# Minibinder swaps against a Bacillales GNAT family N-acetyltransferase

Target: MNISIIKATTEHVKEISRICSIGWRQTVEGFYTEEYQIKNVEFWYNHKRVAEDIVKGTYTHVALVDGRVAGTIGGTITEPGVSEIFVFYVDDVYRYKGIGRKLLDAFTKEHLKQGATEQYVSVQEGNELGIPFYKSRGFQQKEQNKRFWRRIPN

Starting binder (90 residues): MSSRRLLREMSDGDIDALAELLDEAPTQESSRNSAPASIFRRAKSRVRESGLSASEVFRRLLAGELPPDAAEDFEEALSLLMSPYVQGAF

Here is the predicted structure of the unmutated complex.
Amino acid sequence: MNISIIKATTEHVKEISRICSIGWRQTVEGFYTEEYQIKNVEFWYNHKRVAEDIVKGTYTHVALVDGRVAGTIGGTITEPGVSEIFVFYVDDVYRYKGIGRKLLDAFTKEHLKQGATEQYVSVQEGNELGIPFYKSRGFQQKEQNKRFWRRIPN
Amino acid sequence: MSSRRLLREMSDGDIDALAELLDEAPTQESSRNSAPASIFRRAKSRVRESGLSASEVFRRLLAGELPPDAAEDFEEALSLLMSPYVQGAF
């Protein structure tokens, strides 16, 4: 299994849309109706919006496994020194193989070069697919809101 | 947040679609998480009390034209509608 991390481009729109739509719906299973889930992902993860968001830099990296897109991460520097993750999903077929760590490391290395010293991600309470991963990467819940935080390792 | 700034450039069609998404948002609590239902319920109640369409309310929110307490309720709902803050397994 050959894993590589590369910059997201508009060639990746279909696979990013598919992975994020399925991924988000899995994290909210049992919290929202199926109809709401479908409408939500169609609004945020349709191909036109994903393409626009790639161009704007909101999606930054994809993981390839044997040439196939297996995951994506994206986010920006929201304030001087502050990295924020806006989107981060690994295809369920490829989970638990270190792909998430590789995506996060590449993303974080880029933001470290831009002066980031701390990093945030918003995670809904009850997301059992995501929270253990973030804790293993040194994130911790900041106050009673949904945000997780870490100091960027150097 | 940069995604909130990007929402200020939304077309009227995008705002109408976002308003539709609010209309579909669940208001029944689940045993797993009751906060989203409460947030959506407050936002829907404010739309109803305003006498405006949800689209018009969102336009005023994005233009900074709502009273602070109403704006706060709609920003909480908007944050939930902007679903990218949920992450999958790795």

The starting binder lay against the target's helical residues Tyr36, Phe43 and Trp44, with its tail reaching Phe88 and Phe133. All structures and binding effects described here were computed, not measured. Each design was built on, and compared with, the best so far, called the reference.

## 1. S2V + L7P + L21K

The predicted outcome of S2V + L7P + L21K was a loss of binding. No reliable pose emerged. Binder Leu21 had rested on target Tyr36, Lys39 and Asn40, so lysine there may have repelled Lys39; proline may also have disrupted the binder's first helix.

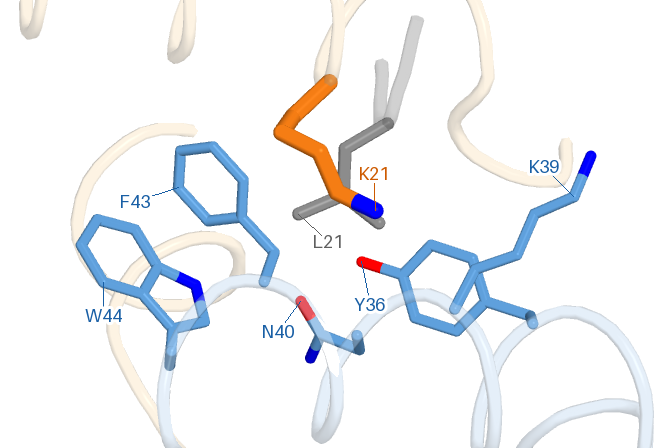
L21K near target Tyr36, Lys39 and Asn40, with the old side chain gray, the new one orange and target residues blue. These views use one predicted model apiece and draw its polar contacts as dashes; the description keeps to bonds found in a majority of the models.

## 2. L6I + L18F + Q87R

With L6I + L18F + Q87R, predicted affinity increased greatly, and this became the reference. In a shifted pose, binder Phe18 reached target Trp44 as well as Phe43, plausibly suiting that aromatic patch. Binder Arg87 lay along target Ser122, Val123 and Gln124, replacing glutamine's backbone hydrogen bond to Asn127, while binder Ile6 only grazed the target. The binder's tail gained backbone bonds to target Phe86 and Phe88.

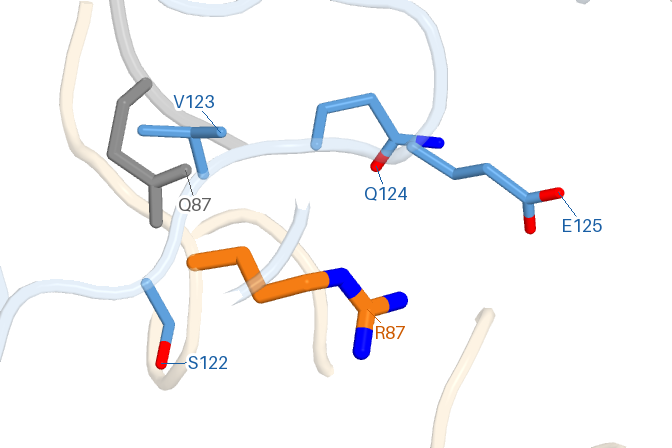
Q87R near target Ser122, Val123 and Gln124, with the old binder overlaid on the new pose.

## 3. A17Y + L81T + G88Y

A17Y + L81T + G88Y probably impaired binding severely, and the model found no dependable pose. Binder Gly88 had made backbone hydrogen bonds to target Phe86 and Phe88, where tyrosine may not have fitted. The other swaps altered binder residues resting on target Phe43 (Ala17) and Tyr36 (Leu81).

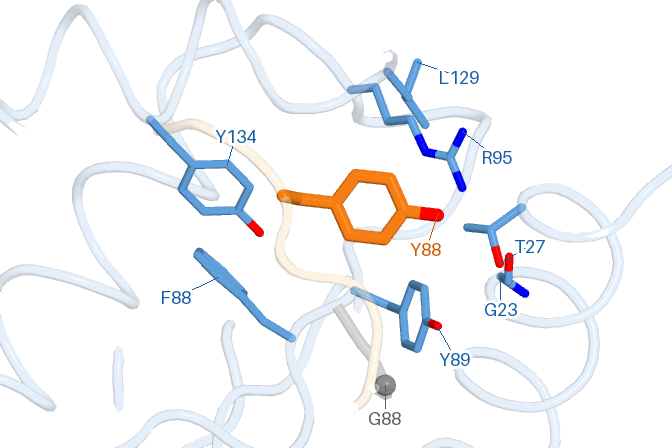
G88Y near target Phe88 and Tyr89, overlaid on the earlier pose.

## 4. F18L + R32K + P84L

The modelled outcome of F18L + R32K + P84L was a large loss of binding. Binder positions 18 and 32 kept their partners. Binder Pro84 had nestled among target Trp24, Asn40, Trp44 and Tyr45, but leucine only brushed Ile85 and Phe86 in a shifted pose, suggesting that the pocket suited a compact ring.

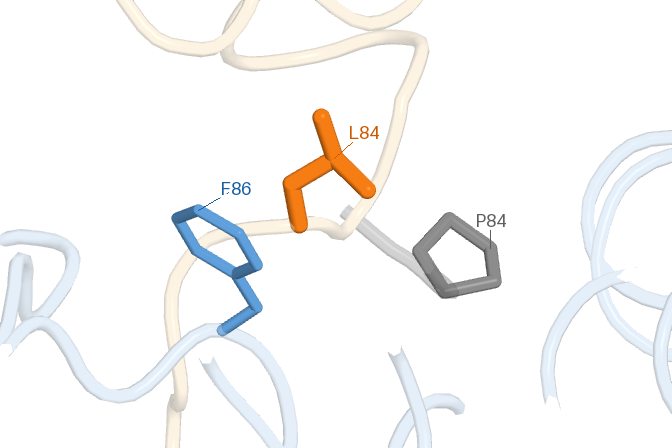
P84L near target Phe86, with the old binder overlaid on the new pose.

## 5. Y85M + V86L

With Y85M + V86L, predicted affinity increased, and both swaps were carried forward. Binder Met85 kept tyrosine's contact with target Trp44 and exchanged Thr58 for Val87, perhaps a better fit for a flexible, nonpolar chain. Binder Leu86 remained marginal, while Ile6 settled onto target Trp44.

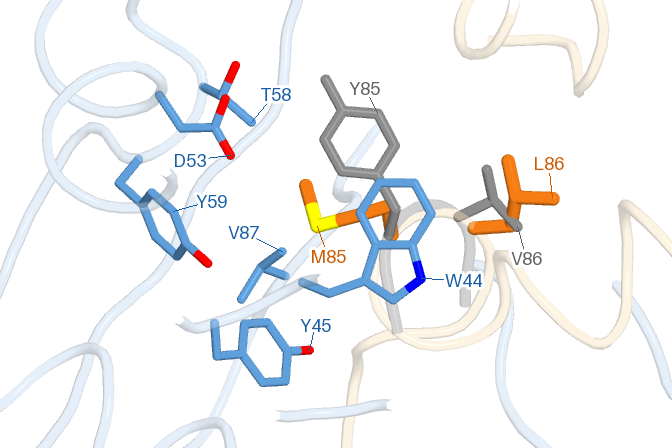
Y85M + V86L near target Trp44, Thr58 and Val87.

## 6. F40Y + L81I

F40Y + L81I was predicted to impair binding greatly. Binder Tyr40 gained a hydrogen bond to target Tyr32, but Ile81 lost leucine's packing on target Tyr36 and its backbone bond to Asn40. Branching close to the backbone may have fitted this helical position poorly.

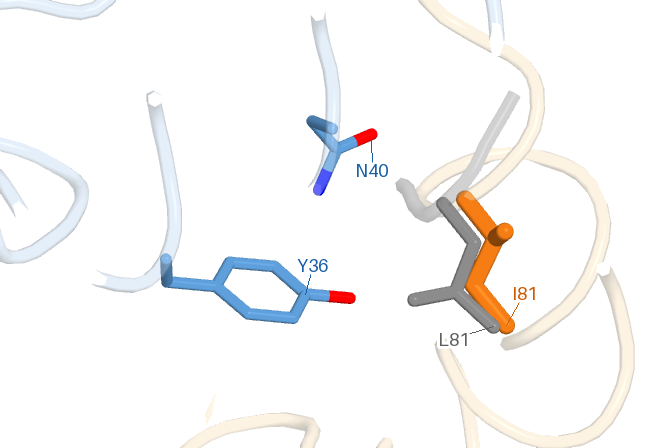
L81I near target Tyr36 and Asn40.

## 7. D14E + P26H

The computed outcome of D14E + P26H was a gain in binding, making this the reference. Binder Glu14 retained the salt bridge to target Arg49, despite lying near the like-charged Glu52. Binder His26 traded proline's packing on target Tyr36 for a backbone bond to Thr33, possibly using the amide hydrogen that proline lacks. Neighboring binder residues Thr27 and Gln28 gained contacts with target Tyr32 and Gly30, respectively.

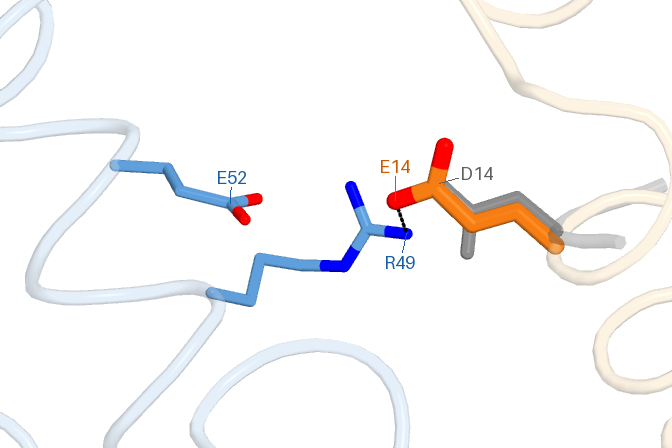
D14E near target Arg49 and Glu52.

## 8. M1F + L81F

With M1F + L81F, predicted affinity fell sharply. The pose moved, and binder Phe1 lost methionine's contact with target Phe86. Binder Phe81 gave up target Tyr36, Asn40 and Trp44 and merely skimmed Tyr32, suggesting that a ring could not fill leucine's place.

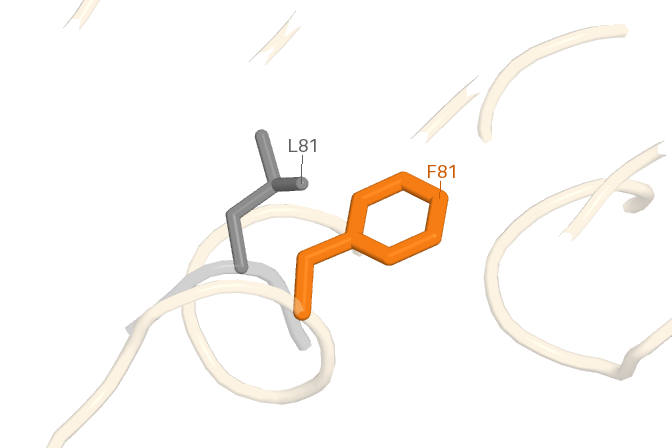
L81F, with the old binder overlaid on the new pose and no target residue close enough to draw.

## 9. T27R + M85A

T27R + M85A probably weakened binding greatly. In a shifted pose, binder Arg27 left target Tyr32 and sat near the like-charged Lys39. Binder Ala85 made a backbone bond to target Trp24 but lost methionine's packing on Trp44 and Val87. Either repulsion or lost packing could have been responsible.

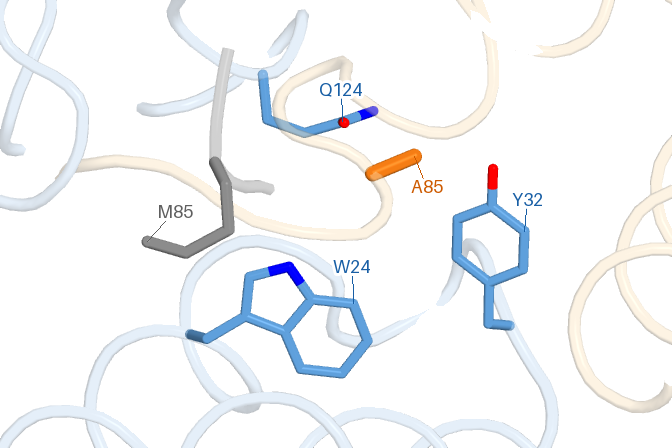
M85A near target Trp24, Tyr32 and Gln124, with the old binder overlaid on the new pose.

## 10. S83L + A89M

The predicted outcome of S83L + A89M was a large loss of binding. Binder Ser83 had hydrogen-bonded to target Trp24 and Gln124, whereas leucine, lacking a hydroxyl, made no lasting contact. Binder Met89 traded a backbone bond to target Asn127 for packing on Leu129, and the tail lost its backbone bonds to target Phe86, Phe88 and Tyr89.

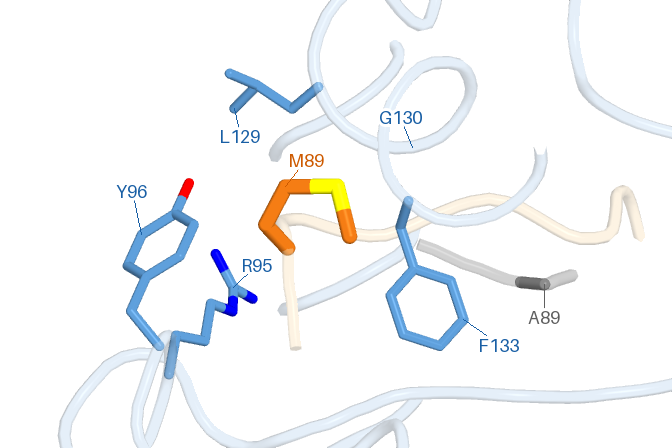
A89M near target Leu129, Gly130 and Phe133, with the old binder overlaid on the new pose.

## 11. L21Q + Q28Y

With L21Q + Q28Y, modelled affinity decreased greatly. Binder Gln21 scarcely reached target Lys39, Asn40 and Phe43, where leucine had packed. Binder Gln28 had lain along target Gly30, Phe31 and Tyr32, hydrogen-bonding to that loop's backbone, but tyrosine only grazed Thr33.

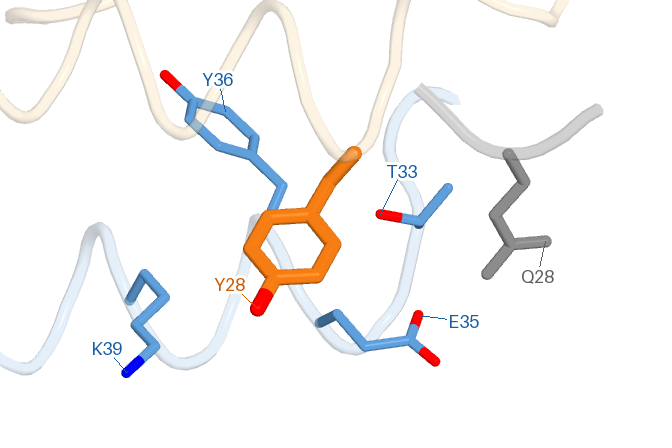
Q28Y near target Thr33, Glu35 and Tyr36, with the old binder overlaid on the new pose.

## 12. F18L + P84I

F18L + P84I was expected to impair binding severely. Binder Leu18 still touched target Phe43 and Trp44. In a shifted pose, binder Ile84 left proline's pocket for target Tyr32 and Gln124, holding Trp24 only by a backbone bond. As in design 4, the proline swap was not separated from F18L.

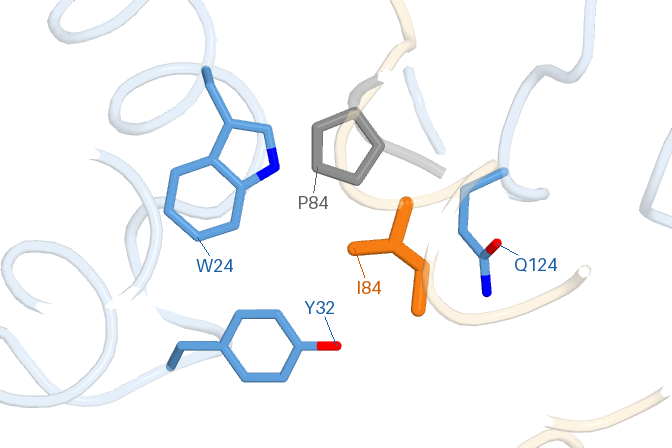
P84I near target Trp24, Tyr32 and Gln124, with the old binder overlaid on the new pose.

## 13. F18L + F40R

The computed outcome of F18L + F40R was a large loss of binding. Binder Leu18 kept target Phe43 but lost Trp44, while Arg40 added hydrogen bonds to target Tyr32 and Tyr36. Every design with F18L fared poorly, hinting that the ring mattered, although leucine's contacts had not changed in the earlier cases.

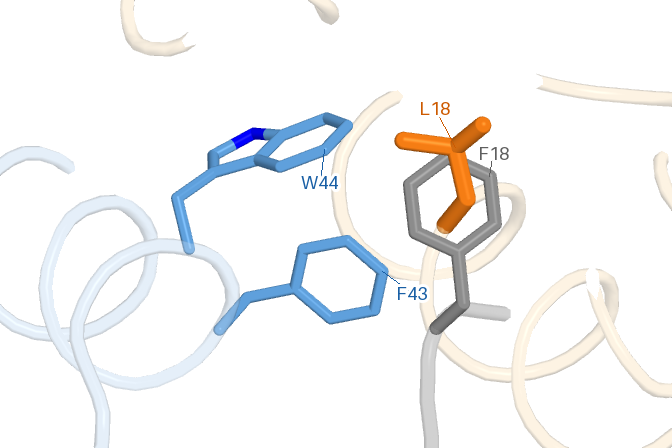
F18L near target Phe43 and Trp44.

## 14. E9V + Q28N + L86R

With E9V + Q28N + L86R, predicted affinity dropped steeply. Binder positions 9 and 86 stayed peripheral. Binder Asn28 still hydrogen-bonded to the target loop but lost glutamine's packing on Gly30, Phe31 and Tyr32, perhaps because it was too short.

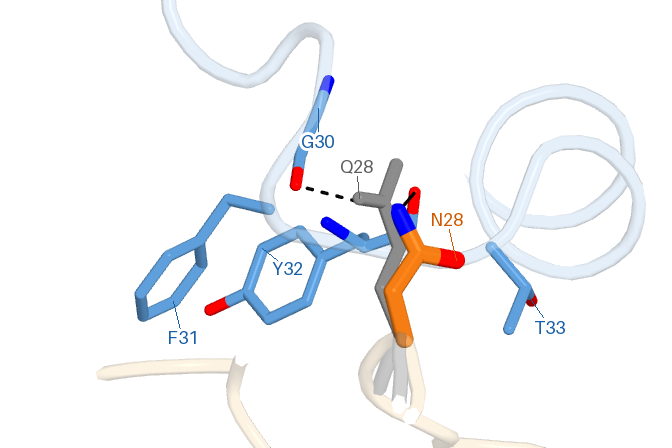
Q28N near target Gly30, Phe31 and Tyr32.

## 15. I6M + T27V

I6M + T27V probably made little difference to binding, and the reference stood. Binder Met6 packed on target Trp44 as isoleucine had. Binder Val27, similar in shape to threonine, kept target Tyr32 and added Phe31, while binder Gln28 and Pro36 lost their packing on that tyrosine.

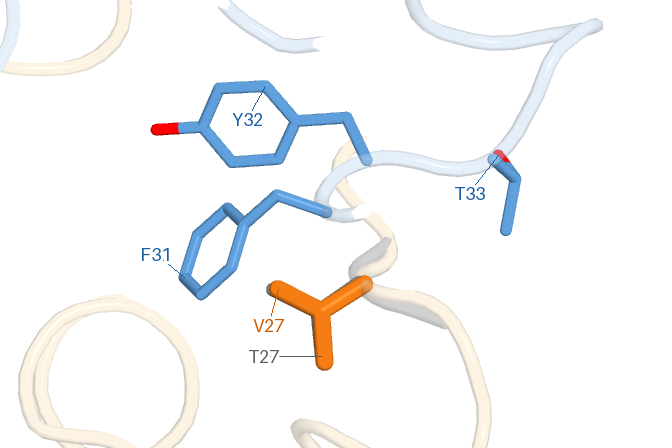
T27V near target Phe31 and Tyr32.

## 16. A17E + S30P + F40L

The predicted outcome of A17E + S30P + F40L was no real change in binding, so the swaps were not kept. Binder Glu17 preserved the contact with target Phe43, Pro30 lost an already faint contact, and Leu40 loosened from target Tyr32. Packing at binder position 40 therefore appeared dispensable.

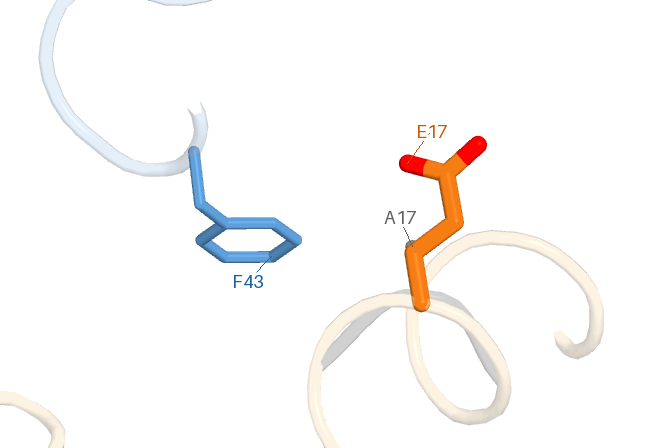
A17E near target Phe43.

## 17. E24A + S83I + M85T

With E24A + S83I + M85T, computed affinity decreased greatly. The pose shifted, and binder Ala24 loosened from target Lys39. Binder Ile83 lost serine's hydrogen bonds and packed on target Ser122. Binder Thr85 moved from target Trp44 and Val87 to Trp24, Thr27 and Tyr89; these new contacts apparently did not compensate.

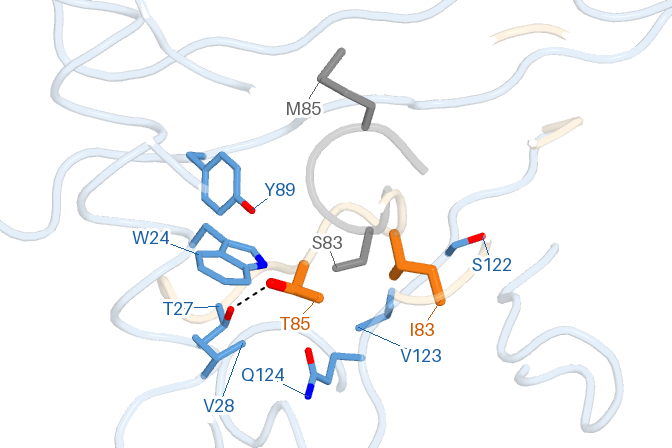
S83I + M85T near target Trp24, Thr27 and Ser122, with the old binder overlaid on the new pose.

## 18. E9Q + P84I + L86F

E9Q + P84I + L86F probably impaired binding severely. In a shifted pose, binder Gln9 packed on target Lys56, and binder Phe86 on target Trp44, Tyr45 and Thr58. Binder Ile84 again left the pocket, this time with Phe18 intact, strengthening the inference that proline was important.

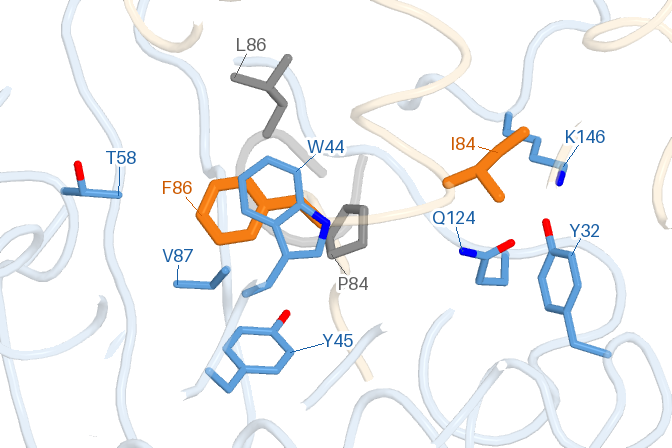
P84I + L86F near target Tyr32, Trp44, Tyr45 and Gln124, with the old binder overlaid on the new pose.

## Final design

Design 7 was best overall, carrying L6I + D14E + L18F + P26H + Y85M + V86L + Q87R. It had a confidently modelled interface and was predicted to bind far better than the starting binder.

Final binder: MSSRRILREMSDGEIDAFAELLDEAHTQESSRNSAPASIFRRAKSRVRESGLSASEVFRRLLAGELPPDAAEDFEEALSLLMSPMLRGAF

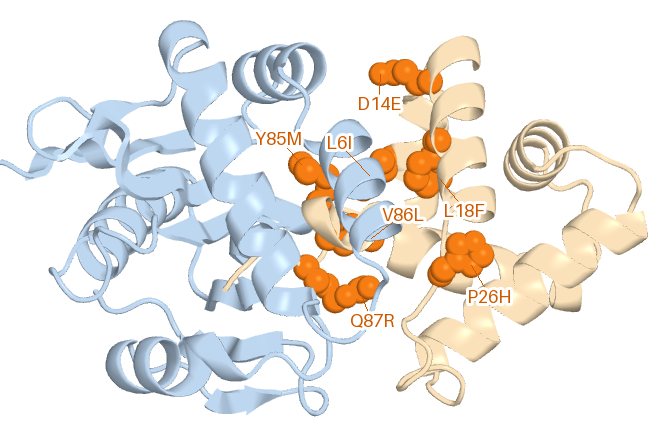
The final complex, with the target pale blue, the binder pale orange and side chains that differ from the start as orange spheres.

## What the target wants

No swap was tested alone, so these preferences are inferences. The predictions favored nonpolar cover over target Phe43 and Trp44, supplied by binder Phe18, Leu21 and Met85. They favored leucine at binder position 81 against target Tyr36, a small hydroxyl side chain at 83 for target Trp24 and Gln124, and proline at 84 in the pocket of target Trp24, Asn40, Trp44 and Tyr45.

Around this core, the favored binder had an acid at 14 facing target Arg49, backbone bonding from His26, and glutamine at 28 along the target's Gly30 to Tyr32 loop. Its tail placed Arg87 along target Ser122 to Gln124, with Gly88 and Phe90 pairing with the target's strand. Binder positions 6, 17, 27, 30 and 40 tolerated some swaps.

The predictions argued against replacing binder Leu81, Ser83, Pro84 or Gln28, shortening Phe18 or Met85, adding bulk at Gly88, putting polar residues at 21, or placing positive charge near target Lys39.